User: The target is an Fe-S-containing protein from Methanosarcinaceae.

Target: MIDNTVVIPVQTIDEKINTHFKVKTTTGEIAVMAYRLGDDIMVRSNVCPPCGSIGFSLDNDILICDRCRTTFDAGSGQGIQGACVDYPKESIPFTVSDGNIVMEMDIL

Starting minibinder: GKKKKKKKIKITKLIIEIDIDEGGKIIATLTLQVEDGSSTTYYSFEMNVNENDEVEITPLNEEEPPEEVKEMAKEEAEALKEFLKKLQ

A model of the two together, with the target as the first chain:
């Protein structure tokens, strides 16, 4: 039985690596990203609706859409500059348990 | 470091992709974005948990990935073992 729990080790993001988690099914796609800013763990939507991108790059404290290059503040998710600025990167609920980032997601 | 420091392979992005088809078959892919100072290269691996409960990775690139990249990919895939098993 597939459950909806996604588990990503915290050490995956400890070195300024932006970790993308994508699920594609016949009925839809889910895309999130996880990264660290200082002592904080951030988990956000990895989707850019206007341009259709499902990927962002992290450059210090700036998120950059891989397709349209719109920039977002990595700490708040708010748009800075670009075509998609009106679509902030929303936080995804998560917990940290036993060294893992744990999320409940609808992957069916 | 300074301008004359040796360039070293850096992993800057990890991409975990789960593709679930109509029959419920799951294909799990791990892609590492690697920067070597002058270029960016992507290395992709299919991840699988075999019948012996061991994680296997299979490089998808035509050229063999550097040893450091394979080691990192294996470590990341191992960390995902229990998640991968839930999908099967």
């Amino acid at each position: 039985m597939i459950d909806n729990t996604v588990v990503i080790p915290v050490q995956t993001i400890d070195e300024k690596i932006n970790t993308h988690f994508k699920v594609k099914t016949t009925t839809g796609e889910i895309a999130v990203m996880a990264y660290r800013l200082g002592d904080d763990i951030m988990v956000r939507s990895n989707v850019c609706p206007p341009c259709g991108s499902i990927g962002f790059s992290l450059d210090n404290d700036i998120l950059i859409c891989d397709r349209c290059r719109t920039t977002f503040d990595a700490g708040s998710g708010q748009g800075i500059q670009g075509a998609c600025v009106d679509y902030p990167k929303e936080s995804i609920p998560f917990t940290v348990s036993d060294g893992n980032i744990v999320m409940e997601m609808d992957i069916l | 470091g300074k301008k004359k420091k040796k360039k070293k392979i850096k992993i800057t992005k990890l991409i975990i992709e789960i593709d679930i088809d109509e029959g419920g078959k799951i294909i799990a892919t791990l892609t590492l974005q690697v920067e070597d100072g002058s270029s960016t290269t992507y290395y992709s691996f299919e991840m699988n948990v075999n019948e012996n409960d061991e994680v296997e990775i299979t490089p998808l690139n035509e050229e063999e990935p550097p040893e450091e990249v394979k080691e990192m990919a294996k470590e990341e895939a191992e960390a995902l073992k229990e998640f991968l098993k839930k999908l099967q």

All structures here, and all verdicts on binding, are computed rather than measured.

The first round is K13R. Binder Lys13 touches target His20, hydrogen-bonds to Ser57 and forms a salt bridge with Asp66. Does the binder attach better afterward?

Reply: No, it is predicted to attach less well, so the start remains the running best. Arg13 keeps both polar links and bonds to the backbone of target Phe56, but stops packing against Ser57. These contacts don't clearly explain the decline.

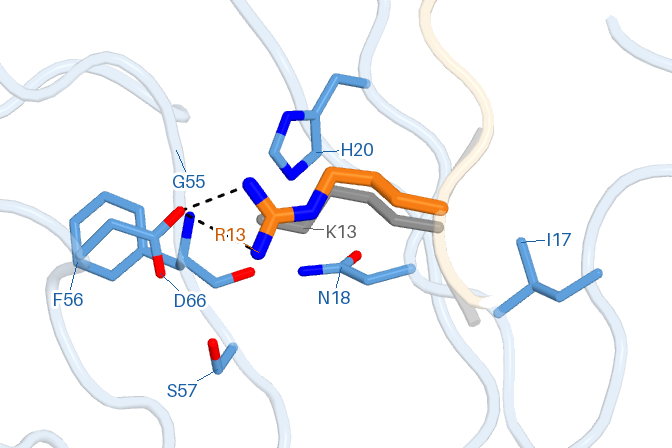
K13R near target His20, Ser57 and Asp66, with the old side chain gray, the new orange and target residues blue. Here and below, any dashes link polar atoms that lie close in one sampled model; the text counts only contacts that most of the models share.

User: Next is K13R/A79W/L84V. In the binder's helix, Ala79 touches target Pro9, while Leu84 has no steady contact. Which binds more strongly, variant or running best?

Reply: The variant is predicted stronger and becomes the running best. Trp79 spreads across target Val7, Ile8 and Pro9, and binder Phe83 gains target Val23. Since K13R alone hurts and Val84 makes no steady contact, the broad indole ring is the likeliest help, though it isn't tested alone.

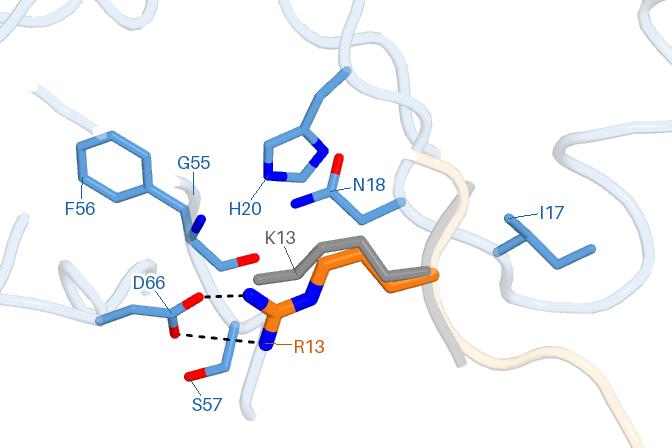
K13R beside target His20, Phe56 and Asp66.

User: Binder Leu14 pairs its backbone with target Asn18 and His20 and rests against Thr19; binder Lys86 salt-bridges target Asp3. Is binding lost with L14Q/K86R?

Reply: Yes, predicted binding declines sharply. Gln14 hydrogen-bonds to target Thr12 and Thr19, but the pairing with Asn18 disappears, as does the Asp3 salt bridge. Either loss could matter.

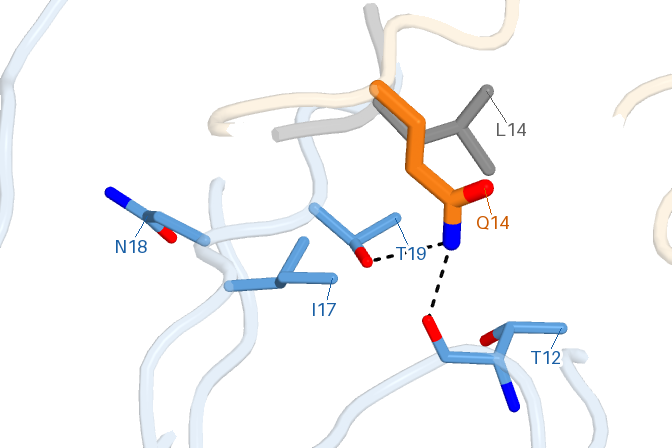
L14Q among target Thr12, Ile17, Asn18 and Thr19.

User: L14Q/W79Y replaces that leucine and the tryptophan covering target Val7 to Pro9. Does the binder attach better?

Reply: No, it is expected to attach far less well. Gln14 keeps its backbone pairing, but Tyr79 touches target Gln11 instead, and binder Phe83 loses target Val6 and Val23. The helix probably sits less snugly on this nonpolar surface.

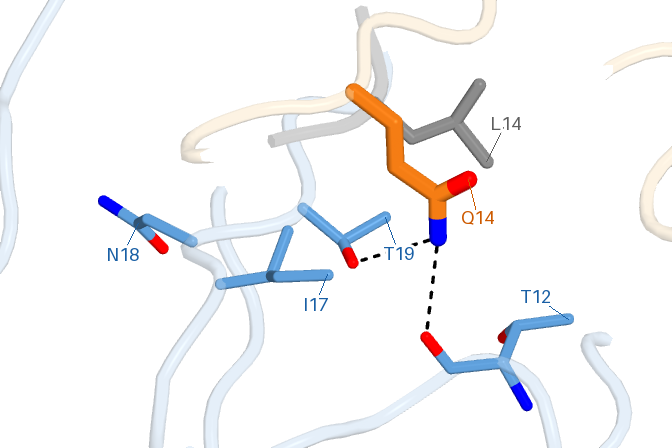
L14Q near target Thr12, Asn18 and Thr19.

User: How does L14Q alone, replacing the leucine against target Thr19, rank against the running best?

Reply: The running best is predicted to bind more strongly. Gln14 hydrogen-bonds to target Thr19 but loses the Asn18 pairing, and the binder's helix sheds target Val7 and Val23. A new polar bond apparently cannot replace leucine's hydrophobic fit.

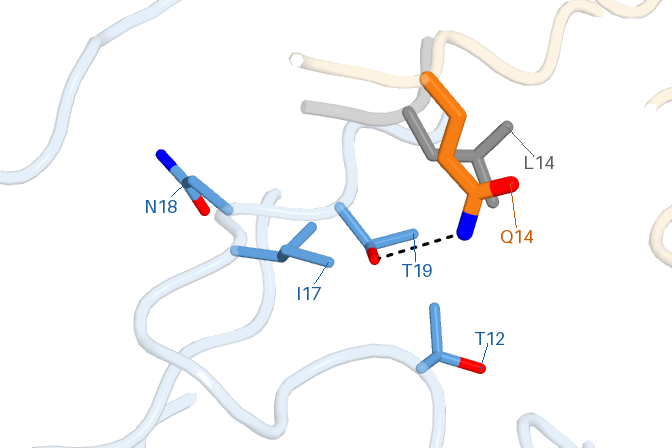
L14Q beside target Asn18 and Thr19.

User: Binder Ile16 and Ile18 pair with the target's strand and both touch its Phe21, with Ile18 also reaching Val23. Is binding lost with L14Q/I16L/I18L?

Reply: Yes, modelled binding falls steeply. Both leucines keep their backbone bonds, but Leu18 leaves target Phe21, and Gln14 holds only target His20. Isoleucine's branching near the backbone suits strands, so losing it may compound the cost of L14Q.

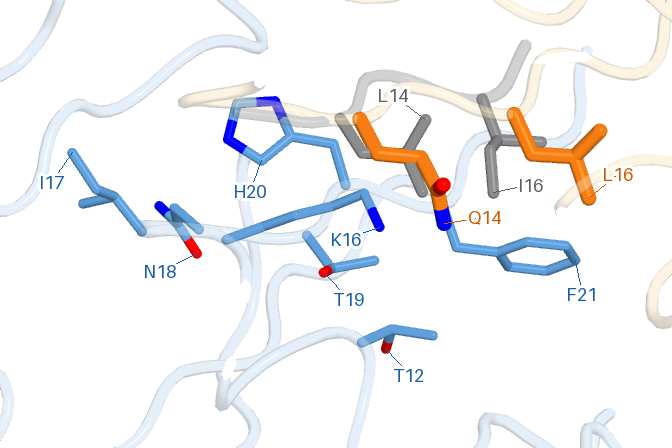
L14Q/I16L along target Thr19, His20 and Phe21.

User: L14I/I16E/I20Q changes binder residues resting on target Thr19, Phe21 and Thr25, respectively. Does attachment improve?

Reply: No, predicted attachment is weaker. Backbone pairing survives, Ile14 shifts to target Ile17, and Glu16 and Gln20 keep their predecessors' partners. Placing a charge against the target's Phe21 ring is a plausible cost, though the edits aren't separated.

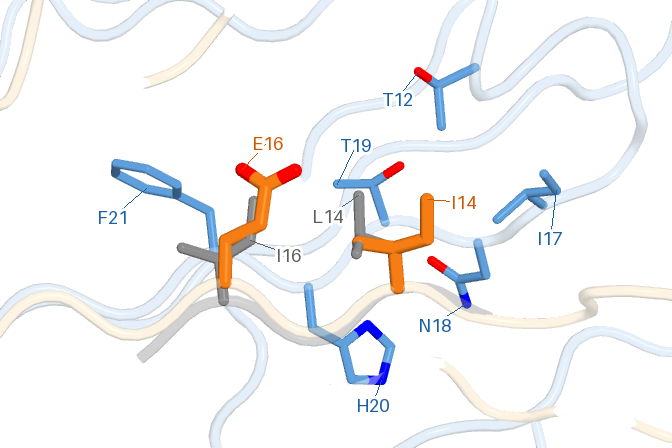
L14I/I16E near target Ile17, His20 and Phe21.

User: Binder Glu76 only grazes target Thr12. Which is stronger, E76N or the running best?

Reply: The variant appears stronger in the prediction and is carried forward. Asn76 also only grazes target Thr12, while binder Leu14 now packs there and Trp79 loses target Val7. Removing a charge may help, but the contacts offer no clear explanation.

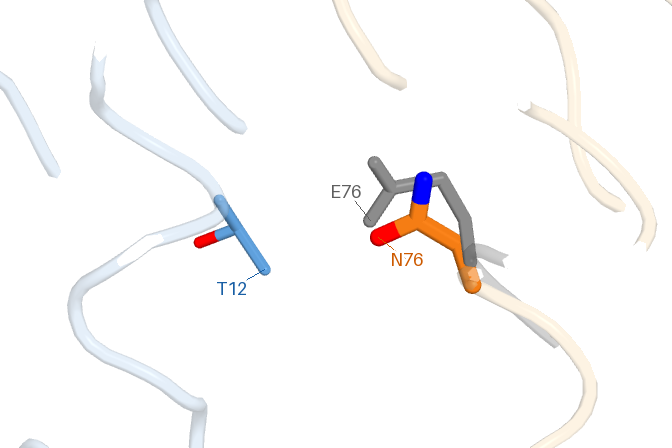
E76N beside target Thr12.

User: Binder Ile20 pairs with target Lys24 and touches Thr25; binder Glu22, in a loop, brushes target Thr26. Is binding lost with I20V/E22R?

Reply: No, predicted binding increases, making this the running best. Val20 preserves both contacts, and Arg22 settles against target Thr26. Arginine's reach, or its charge near an acidic target, may help, though valine could contribute too.

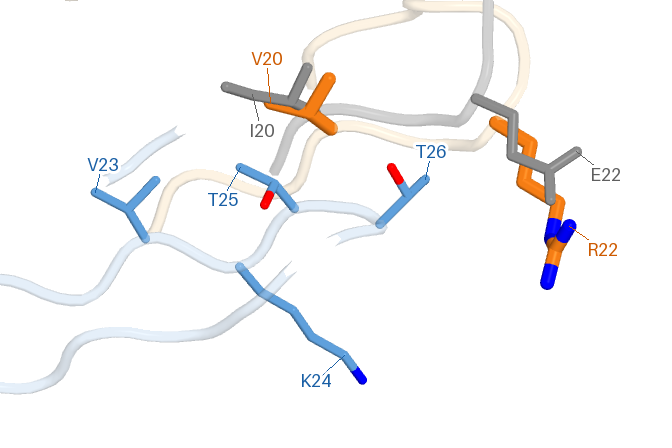
I20V/E22R along target Lys24, Thr25 and Thr26.

User: Binder Asp19 and Leu80 skim target Lys24 and Phe21, respectively, while Phe83 nestles among target Val6, Phe21, Val23 and Ile107. Does D19G/L80R/F83Q attach better?

Reply: No, it is predicted to attach far less well. All three new residues make only glancing contact, and the binder's strand and loop lose packing on target Val23, Thr25 and Thr26. Polar side chains probably suit the hydrophobic patch poorly, and glycine may loosen the strand.

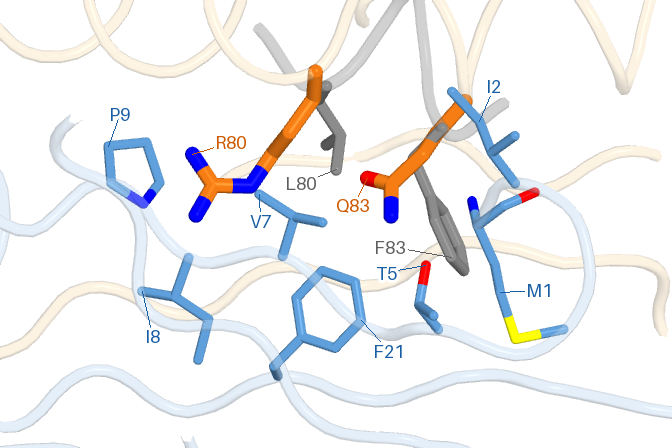
L80R/F83Q near target Val7, Ile8, Pro9 and Phe21.

User: M72L/N76Y/F83I changes that same phenylalanine, the methionine on target Ile17 and the asparagine near target Thr12. How does it rank?

Reply: The running best is computed to be much stronger. Tyr76 packs against target Thr12, but Leu72 has no steady partner and Ile83 retains only target Phe21. Hydrophobicity alone may be insufficient at 83 without the ring's breadth.

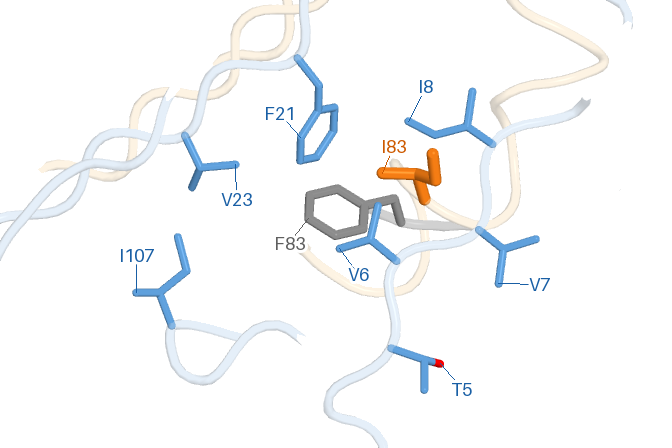
F83I among target Val6, Phe21, Val23 and Ile107.

User: Binder Ile16 pairs with target His20 and Lys22 and lies against Phe21. Is binding lost with I16E alone?

Reply: Yes, predicted binding drops greatly, and no reliable bound arrangement emerges. Burying a carboxylate is probably costly. The earlier design containing Glu16 also declines but stays docked, so the severity seems to depend on the surrounding sequence.

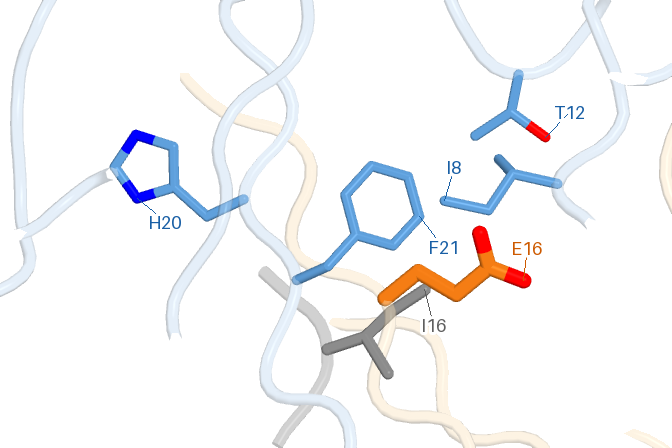
I16E near target Ile8, His20 and Phe21.

User: I15R/I16Q replaces the isoleucines touching target His20 and Phe21. Does the binder attach better?

Reply: No, modelled attachment is much weaker. Arg15 hydrogen-bonds to target His20 and Ile54, and Gln16 still meets Phe21, but binder Trp79 loses target Ile8 and Pro9. Even uncharged polarity at 16 may disturb the hydrophobic packing.

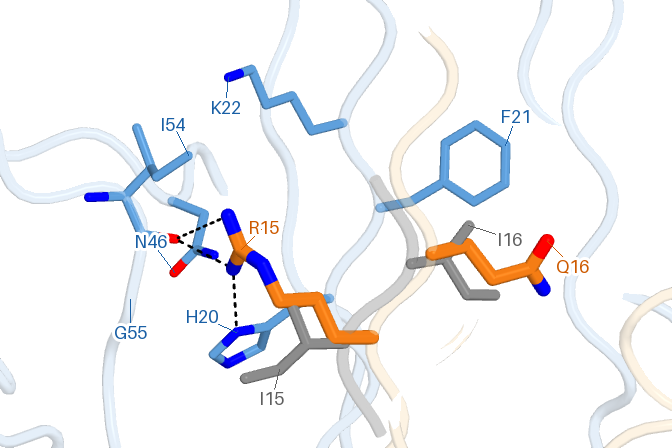
I15R/I16Q beside target His20, Phe21 and Ile54.

User: Binder Arg13 engages target His20, Phe56 and Asp66, Ile15 touches target His20, and Glu17 brushes target Lys22. How does R13F/I15A/E17P rank?

Reply: The running best is predicted to be far stronger, and the variant cannot be placed with confidence. Proline lacks a backbone NH and likely distorts the pairing strand, while phenylalanine cannot form the salt bridge.

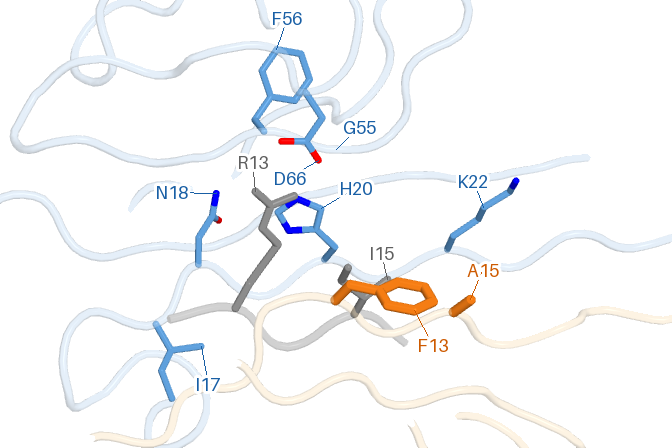
R13F/I15A laid onto the earlier design's pose, near target His20, Phe56 and Asp66.

User: Binder Ile16 and Ile18 rest on target Phe21 and Val23. Is binding lost with I16M/I18A?

Reply: Yes, computed binding declines heavily. Met16 and Ala18 keep those partners and their backbone bonds, but the binder's helix loses target Ile17 and Ile107. Flexible methionine and small alanine probably fill the interface less well.

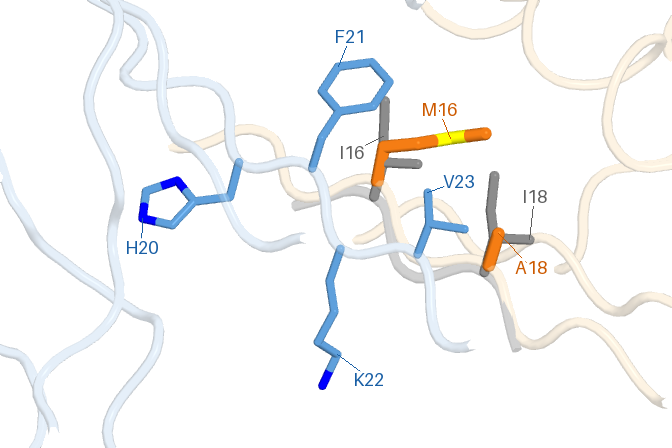
I16M/I18A against target Phe21 and Val23.

User: R13K/F83H changes the arginine bridging to target Asp66 and the ring in the target's hydrophobic patch. Does attachment improve?

Reply: No, it is expected to be far weaker. Lys13 keeps the salt bridge, while His83 trades the whole patch for target Val7. The smaller, more polar ring is the likelier cause.

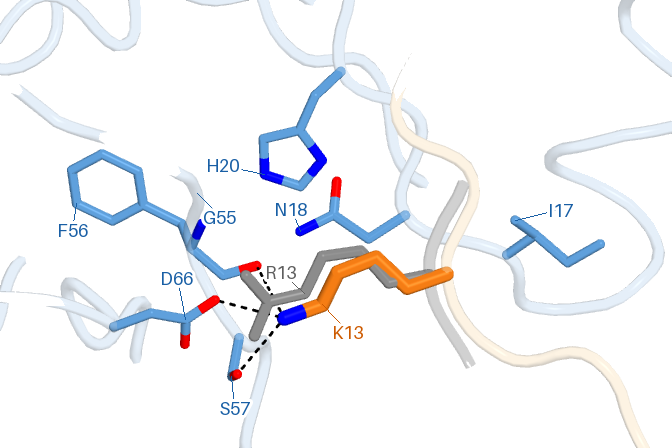
R13K near target His20, Phe56, Ser57 and Asp66.

User: E17M/F83H replaces that same phenylalanine and the glutamate skimming target Lys22. Which binds more strongly, variant or running best?

Reply: The running best, by a wide predicted margin. Met17 gains packing against target Lys22, but His83 again touches only target Val7. Two large declines sharing F83H suggest that losing phenylalanine is responsible.

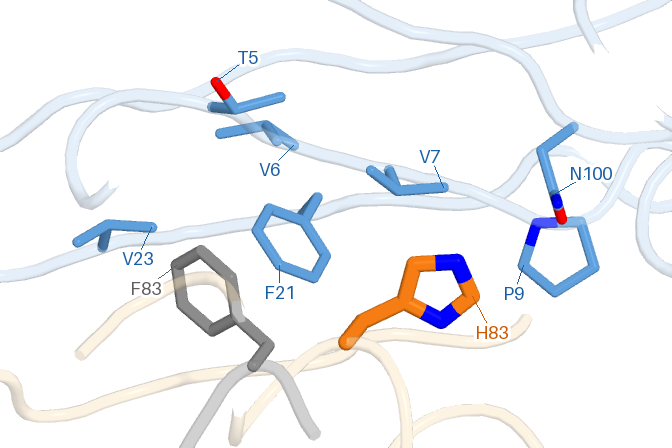
F83H among target Val6, Val7, Phe21 and Val23.

User: Which design is best overall, and what does this target want?

Reply: The best carries K13R/I20V/E22R/E76N/A79W/L84V. It is predicted to bind far better than the start, with a confidently modelled interface.

Final sequence: GKKKKKKKIKITRLIIEIDVDRGGKIIATLTLQVEDGSSTTYYSFEMNVNENDEVEITPLNEEEPPEEVKEMAKENAEWLKEFVKKLQ

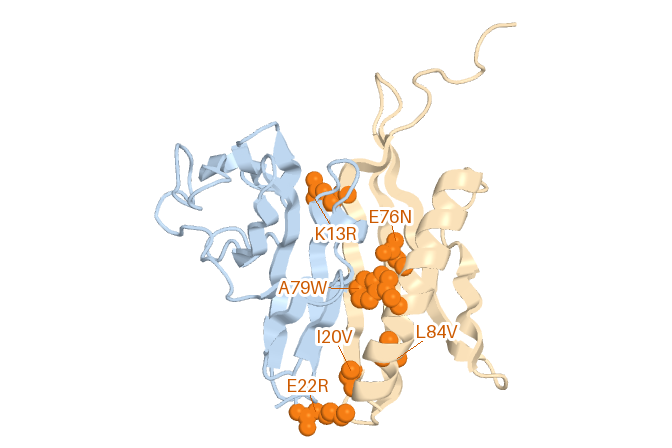
The final complex, with the target pale blue, the binder pale orange and side chains differing from the start as orange spheres.

The predictions favor a binder strand whose residues 12, 14, 16, 18 and 20 pair with the backbone of target Asn18, His20, Lys22 and Lys24. Pairing alone seems insufficient: the preferred side chains are hydrophobic, with leucine at 14, isoleucine at 16 and 18 against target Phe21 and Val23, and valine accepted at 20.

On the binder's helix, they favor large aromatics: Trp79 over target Ile8 and Pro9, and Phe83 among target Val6, Phe21, Val23 and Ile107. Around the edges, binder Met72 meets target Ile17, Lys86 bonds to target Thr5, Arg22 reaches target Thr26, and a positive residue at 13 pairs with target Asp66, although arginine shows no advantage there alone. Asparagine is preferred to glutamate at 76.

The predictions disfavor polar replacements at 14 and 16 and, on evidence from combined edits, smaller side chains at 18, 79 or 83 and proline or glycine within the strand. Extra hydrogen bonds do not appear to repay lost hydrophobic packing.